# Side chains at the interface of a minibinder and PilZ

The target was the bacterial pilus assembly protein PilZ, or possibly one domain of it. Its site consisted of β-strands and adjoining loops, which a 91-residue minibinder met with its second and third helices.

Target sequence: MTEKRIIGRLKKRLTIRFGIDSASRVAFSEDLSATGMFIKTANVCPPNSRIRIEFTVDDHLVQVDARVMWAKKVPQNLFHLVKKSGMGVRFLRFQAGEEHFQRFLGAV

Starting binder: MNLLEISQELLNFMQKQKKKLGKKFTQVQKDEIKELKFRIKEVEDKGLDNLSSEDIKQSVSLALAFAKDFDQSDKELQSIKKLFKDLAASQ

Folding the sequences together gives this model.
Amino acid sequence: MTEKRIIGRLKKRLTIRFGIDSASRVAFSEDLSATGMFIKTANVCPPNSRIRIEFTVDDHLVQVDARVMWAKKVPQNLFHLVKKSGMGVRFLRFQAGEEHFQRFLGAV
Amino acid sequence: MNLLEISQELLNFMQKQKKKLGKKFTQVQKDEIKELKFRIKEVEDKGLDNLSSEDIKQSVSLALAFAKDFDQSDKELQSIKKLFKDLAASQ
């Protein structure tokens, strides 16, 4: 049995869909791991919200329920700021595509 | 036309639709205006010349996803979509 690799945060810009009632908002990830993601978006959800997230890796749909751990909203007129609007989320439960996601993370 | 110019055209179109449709303009569409403004600012900050081909293709994909939530029979919208698609194809 090969030693299990621990995969850190991967800087990867994926197009993702997310939302509280439905995955209707579209944005980009900035980084992700086996346990979470940073979503860079102007449309943050409140901390402690439960959201649905959908995205595709290697042509396979991944659907996961997540909790918003923190959110930062930057007003439009402060566009020169290094820190951007977004939210860090922790994955709670995969509804589809977990094995494909794990394979994608291991291949990077 | 470059990514910023086409993105601004889409933003102008969406804002005209918001004015035209009033209360019929959906919350999803409002969120998309906000996200597009955010993305335009992000590109302005970074500079067009600093975007990779993949960055441009991803930005086009996101913009086209927004466009799907508008009246597909609108000629101006279809023209803007074609500009995005041509830009992505040139990358």

All structures and effects described here are predictions from models, and none was checked by experiment.

## The polar contacts of helix 2

The first variant, D31Q, replaced a binder aspartate that formed a salt bridge with target Arg25 and a backbone hydrogen bond to Asn43. Predicted affinity was lower. Glutamine kept the backbone bond and hydrogen-bonded to Arg25, so the missing charge was the likely cost.

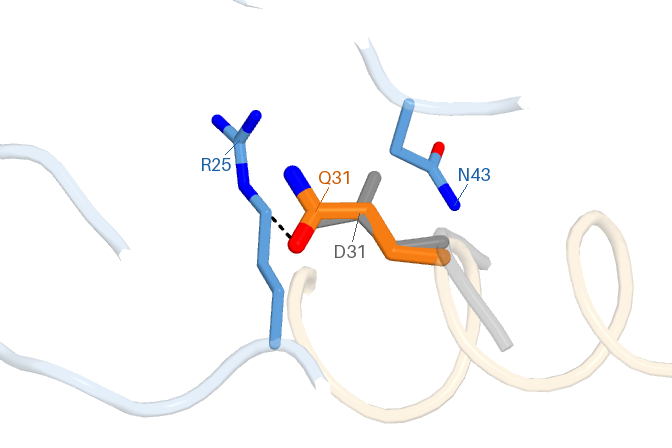
D31Q, with the old side chain in gray, the new one in orange, and target Arg25 and Asn43 in blue. Here and below, any dashes link polar atoms that lie close in one sampled model; the discussion ignores those that don't recur across predictions.

Binder Glu35, changed in E35W, hydrogen-bonded to target Thr41, Asn43 and the backbone of Ala42. The substitution was computed to be strongly unfavorable. The variant could not be placed reliably on the target, probably because a bulky indole cannot reproduce that polar network.

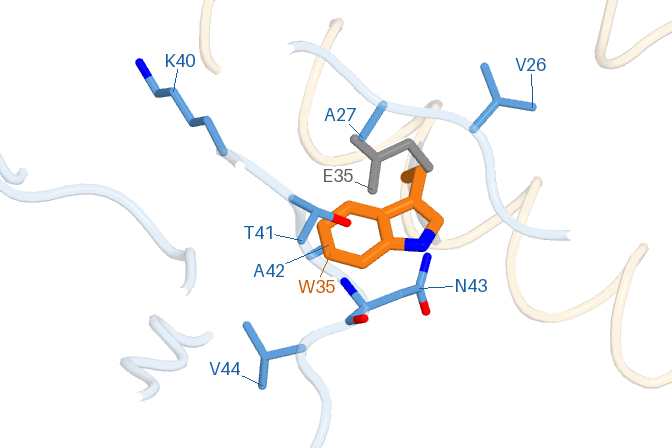
E35W laid onto the earlier design's pose, beside target Thr41, Ala42 and Asn43.

## The packing surfaces of helices 2 and 3

One variant combined K41Y, Q58K, L62F and Q78K. Binder Lys41 rested on target Phe79, Gln58 on target Arg13 and Phe28, and Leu62 on target Val26, Ala27 and Phe28, while binder Gln78 had no lasting contact. Predicted affinity was far lower. Both new rings kept their predecessors' partners, but Lys58 lost packing and came near target Lys12. Repulsion or crowding may have contributed, though the effects could not be separated.

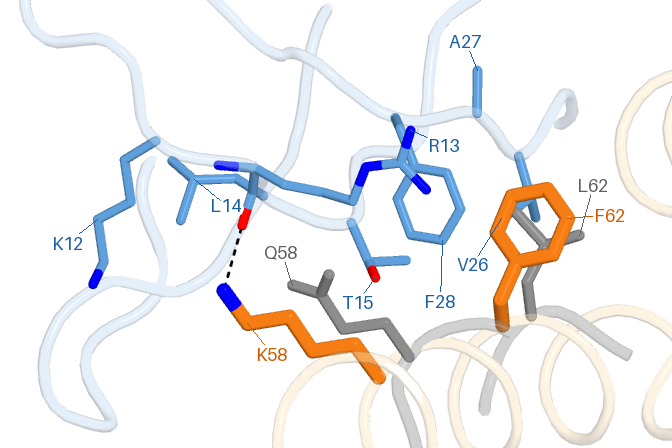
L62F and Q58K, with target Lys12, Arg13, Val26 and Phe28.

F38H altered the binder ring that lay against target Lys40, Thr41, Ala42 and Ser85. This was computed to be highly unfavorable, and no dependable binding arrangement emerged. Histidine was presumably too small and polar to cover that surface.

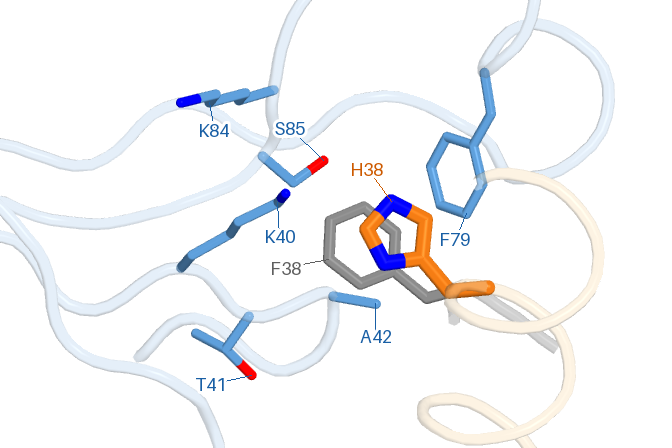
F38H among target Lys40, Thr41, Ala42 and Ser85.

Binder Phe66, replaced in F66M, only grazed target Val26. Predicted affinity was higher, making this the best design so far. Methionine also just brushed Val26, but target Arg17 gained a salt bridge with binder Asp69 and a hydrogen bond with the backbone of binder Ala65. Binder Asp31 also settled against target Arg25. The flexible side chain may have let its neighbors seat better.

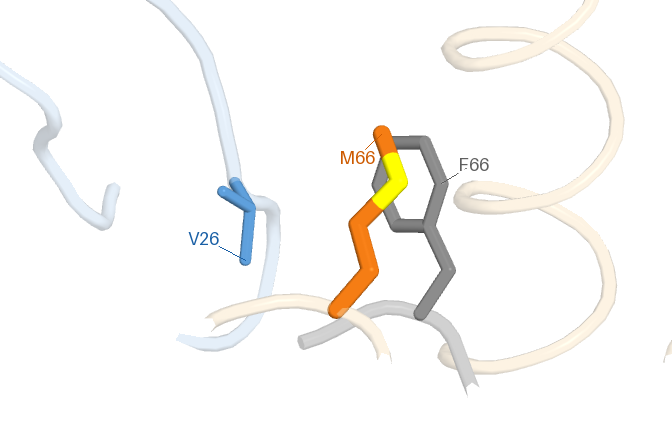
F66M beside target Val26.

With Met66 carried forward, L62T changed the leucine lying across target Val26, Ala27 and Phe28. Predicted affinity was essentially unchanged, and leucine stayed. Threonine hydrogen-bonded to target Thr15 through its side chain and backbone. Binder Glu54 paired with target Lys12, while binder Gln58 lost its bond to target Arg13. The polar gains apparently offset the losses.

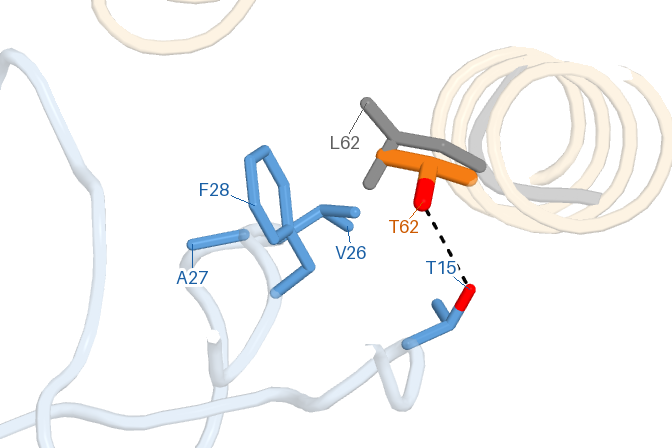
L62T with target Thr15, Val26, Ala27 and Phe28.

Q58Y, S61Q, L62Q and A65Y came together on helix 3. The original residues met the target around Arg13, Thr15 (lightly), Phe28 and Val26, respectively. The combination was computed to be very unfavorable and yielded no trustworthy model of the complex. Tyrosine in place of the small Ala65 might have crowded the strands, but that substitution was never tried alone.

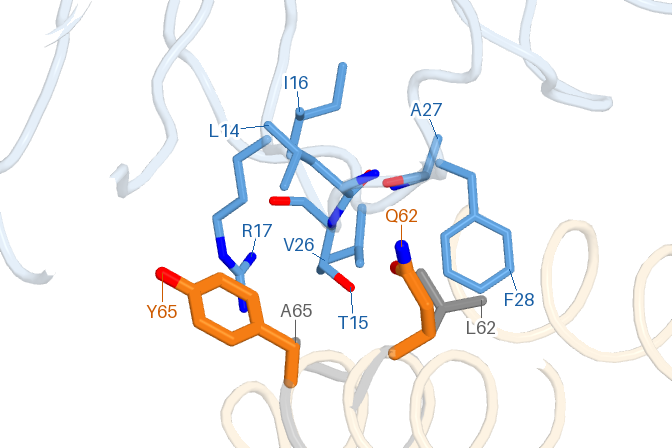
A65Y and L62Q laid onto the earlier design's pose, near target Thr15, Arg17, Val26 and Phe28.

## Around target Phe28 and the flanking loops

R39K replaced a binder arginine that leaned on target Phe28, close to the similarly charged target Arg13. Predicted affinity came out lower than for the best design so far. Lysine kept the Phe28 contact and no longer sat near Arg13, so the contacts did not explain the loss.

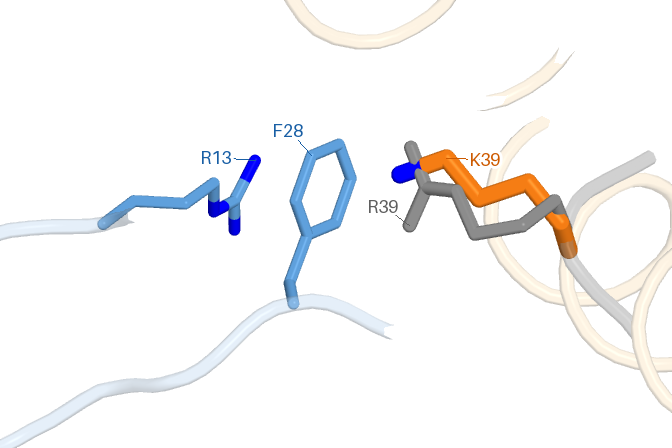
R39K next to target Arg13 and Phe28.

In K41W, tryptophan took over from the binder lysine touching target Phe79. The result was a much lower predicted affinity, although the indole reached target His80 and Val82 as well as Phe79. The cause was unclear, but broader contact evidently did not guarantee a gain.

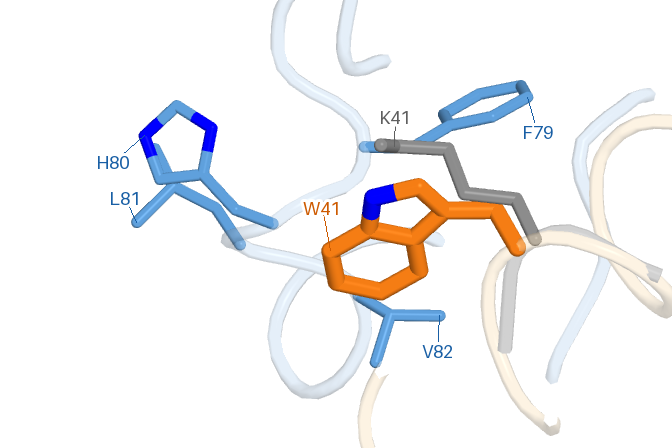
K41W with target Phe79, His80 and Val82.

L62W put tryptophan where leucine covered target Val26, Ala27 and Phe28. It was computed to be strongly unfavorable. The ring kept those partners and added target Thr15, but binder Gln58 lost its hydrogen bond to target Arg13 and its contact with Phe28. Binder Phe38 also parted from target Val82, suggesting that the bulk displaced both helices.

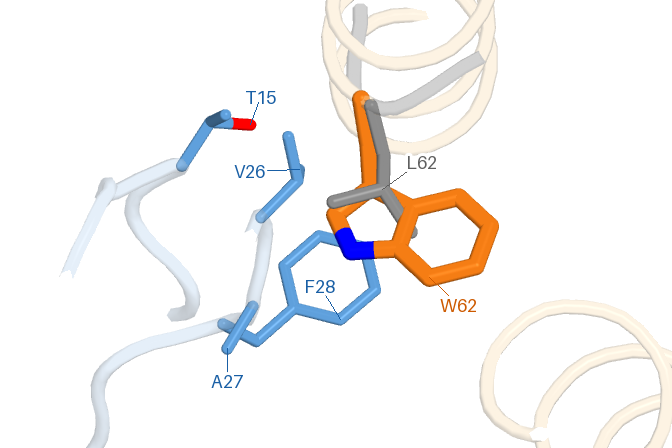
L62W against target Thr15, Val26, Ala27 and Phe28.

Q58Y was then tried alone, replacing the glutamine that bonded to the backbone of target Arg13 and lay against Arg13 and Phe28. Predicted affinity was lower. Yet tyrosine preserved those contacts and hydrogen-bonded to target Lys12, while binder Asp55 gained a salt bridge with Arg13. Nothing in these contacts accounted for the decline.

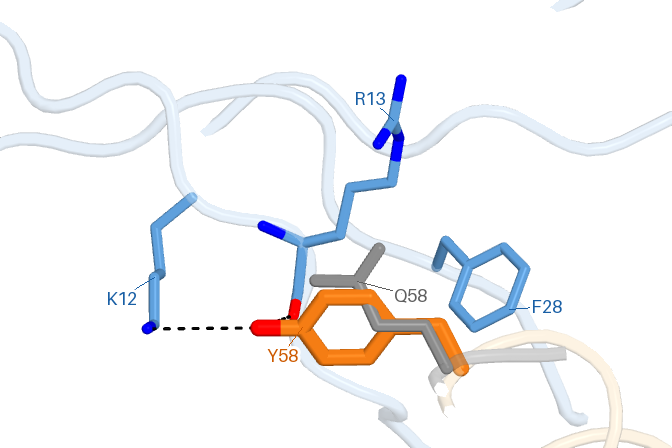
Q58Y near target Lys12, Arg13 and Phe28.

R39H exchanged the binder arginine beside target Phe28 and Arg13 for histidine. The substitution was computed to be favorable and joined Met66 in the best design so far. Histidine still touched Phe28, the like-charge pairing with Arg13 disappeared, and binder Glu54 formed a salt bridge with target Lys12. Since lysine had also removed that pairing, the benefit may have depended on a compact, mostly neutral ring suiting this aromatic, basic patch.

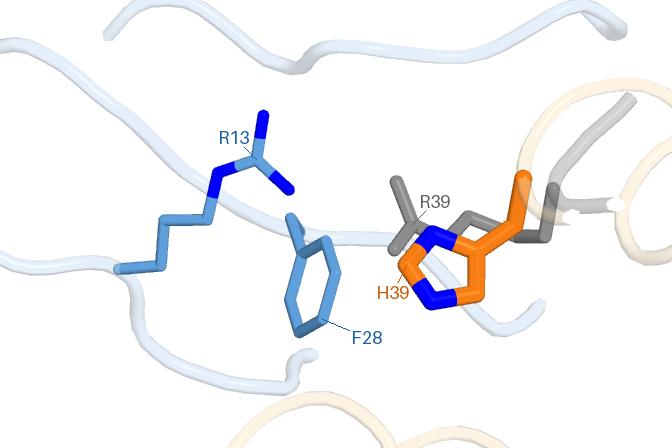
R39H beside target Arg13 and Phe28.

L62A shortened the binder leucine spanning target Val26, Ala27 and Phe28. Predicted affinity was far lower. Alanine reached only Phe28, and contacts shifted along helix 2, where binder Lys34 traded its hydrogen bond to target Ala42 for one to Asn43. Unlike threonine, alanine had no hydroxyl to compensate for lost packing, which may explain the difference.

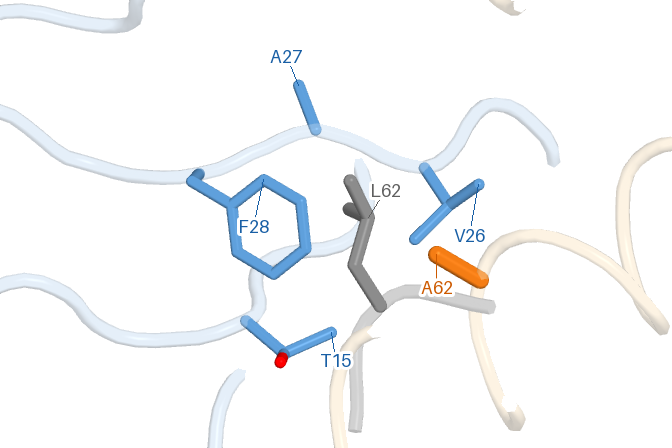
L62A with target Thr15, Val26, Ala27 and Phe28.

## The rim and center of the binding face

The next variant carried V28T, K37R, F38R and L62M. Binder Val28 touched target Ser24, and Lys37 skimmed target Gln76. Binder Phe38 and Leu62 covered the target patches around Thr41 and Ala27. Together the substitutions were computed to be highly unfavorable. Arg38 brought positive charge near target Lys40, Met62 reached only target Phe28, and binder Glu35 lost its hydrogen bonds to Thr41 and Asn43. Repulsion and poorer packing were both plausible causes.

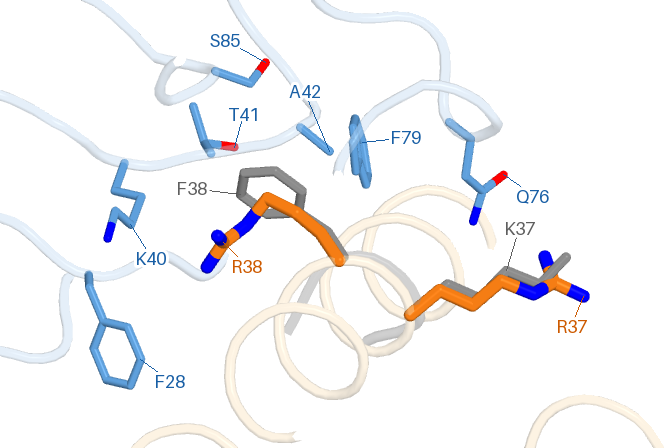
F38R and K37R, with target Lys40, Thr41, Ala42 and Gln76.

D31L, Q58E, S61Q and D69M all altered polar contacts. Binder Asp31 and Asp69 formed salt bridges with target Arg25 and Arg17, while binder Gln58 and Ser61 hydrogen-bonded to target Arg13 and Thr15. This variant had a much lower predicted affinity. Glu58 paired with Arg13, but both aspartate bridges and the Thr15 bond vanished, as did bridges from binder Glu42 and Glu54. The net loss of charge pairing probably mattered.

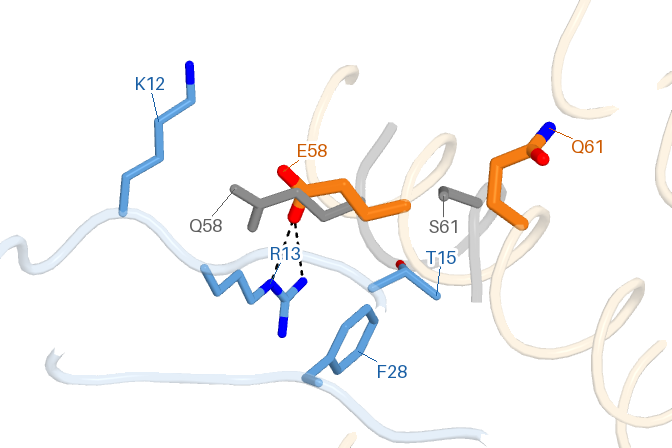
Q58E and S61Q, near target Lys12, Arg13, Thr15 and Phe28.

Another variant joined S7L, L10F, V28T and F38Y. Binder Ser7 and Leu10, on helix 1, had no persistent target contact. Val28 touched target Ser24, and Phe38 met target Lys40, Thr41, Ala42, Phe79, Val82 and Ser85. Predicted affinity was higher, and all four substitutions were kept. Tyr38 gave up Phe79 and Val82 but hydrogen-bonded to the Ser85 backbone. Thr28 stayed on Ser24, binder Lys41 left Phe79, and the helix 1 positions remained out of steady contact. The new bond may have helped, as might altered packing within the binder, but neither was isolated.

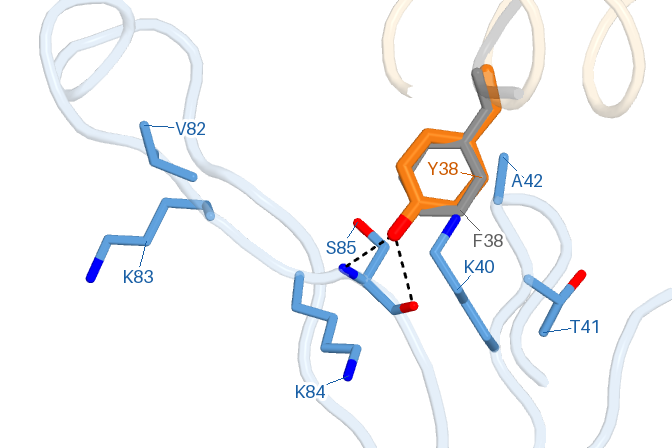
F38Y among target Lys40, Thr41, Ala42 and Ser85.

M66L replaced the binder methionine, which by now rested against target Val26. The substitution was computed to be about neutral, so methionine remained. Leucine made the same contact, and binder Lys41 picked up target His80. Either aliphatic side chain seemed adequate here.

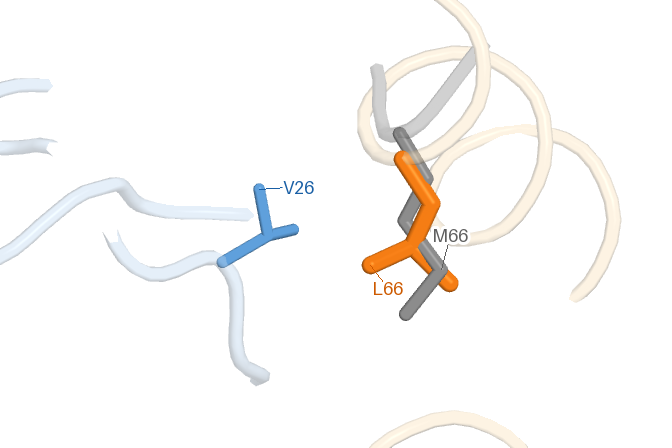
M66L next to target Val26.

## The interface as a whole

The best design overall carried S7L, L10F, V28T, F38Y, R39H and F66M. Its predicted affinity was far higher than that of the starting binder, and its interface was modelled with confidence.

Final binder: MNLLEILQEFLNFMQKQKKKLGKKFTQTQKDEIKELKYHIKEVEDKGLDNLSSEDIKQSVSLALAMAKDFDQSDKELQSIKKLFKDLAASQ

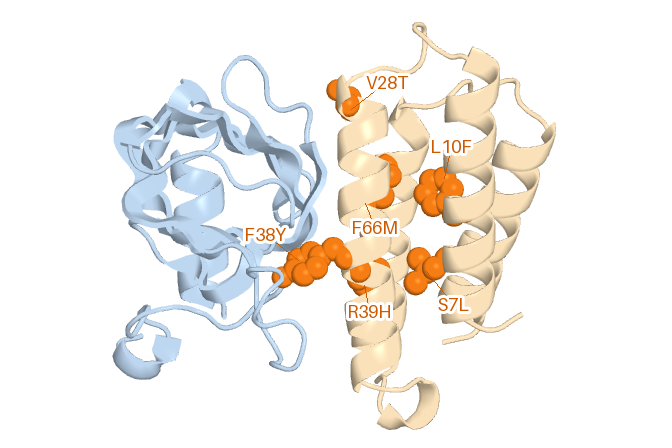
The final complex, with the target in pale blue, the binder in pale orange, and side chains that differ from the start as orange spheres.

On helix 2, the predictions favored Asp31 opposite target Arg25, Glu35 bonded to the target's Thr41 to Asn43 segment, and phenylalanine or tyrosine at position 38. Histidine was preferred to arginine or lysine at position 39. On helix 3, they favored Gln58 along the backbone of target Arg13, leucine or a hydrogen-bonding threonine at position 62, and methionine or leucine at position 66. Binder Glu42 and Asp69 supplied further salt bridges, and Ser61 and Ala65 bonded to the target strands, though none of these was varied alone.

The predictions argued against tryptophan at binder positions 35, 41 and 62, histidine at 38, tyrosine at 58 and alanine at 62. They also disfavored removing the charge at position 31 and, less certainly, adding positive charge opposite this basic surface.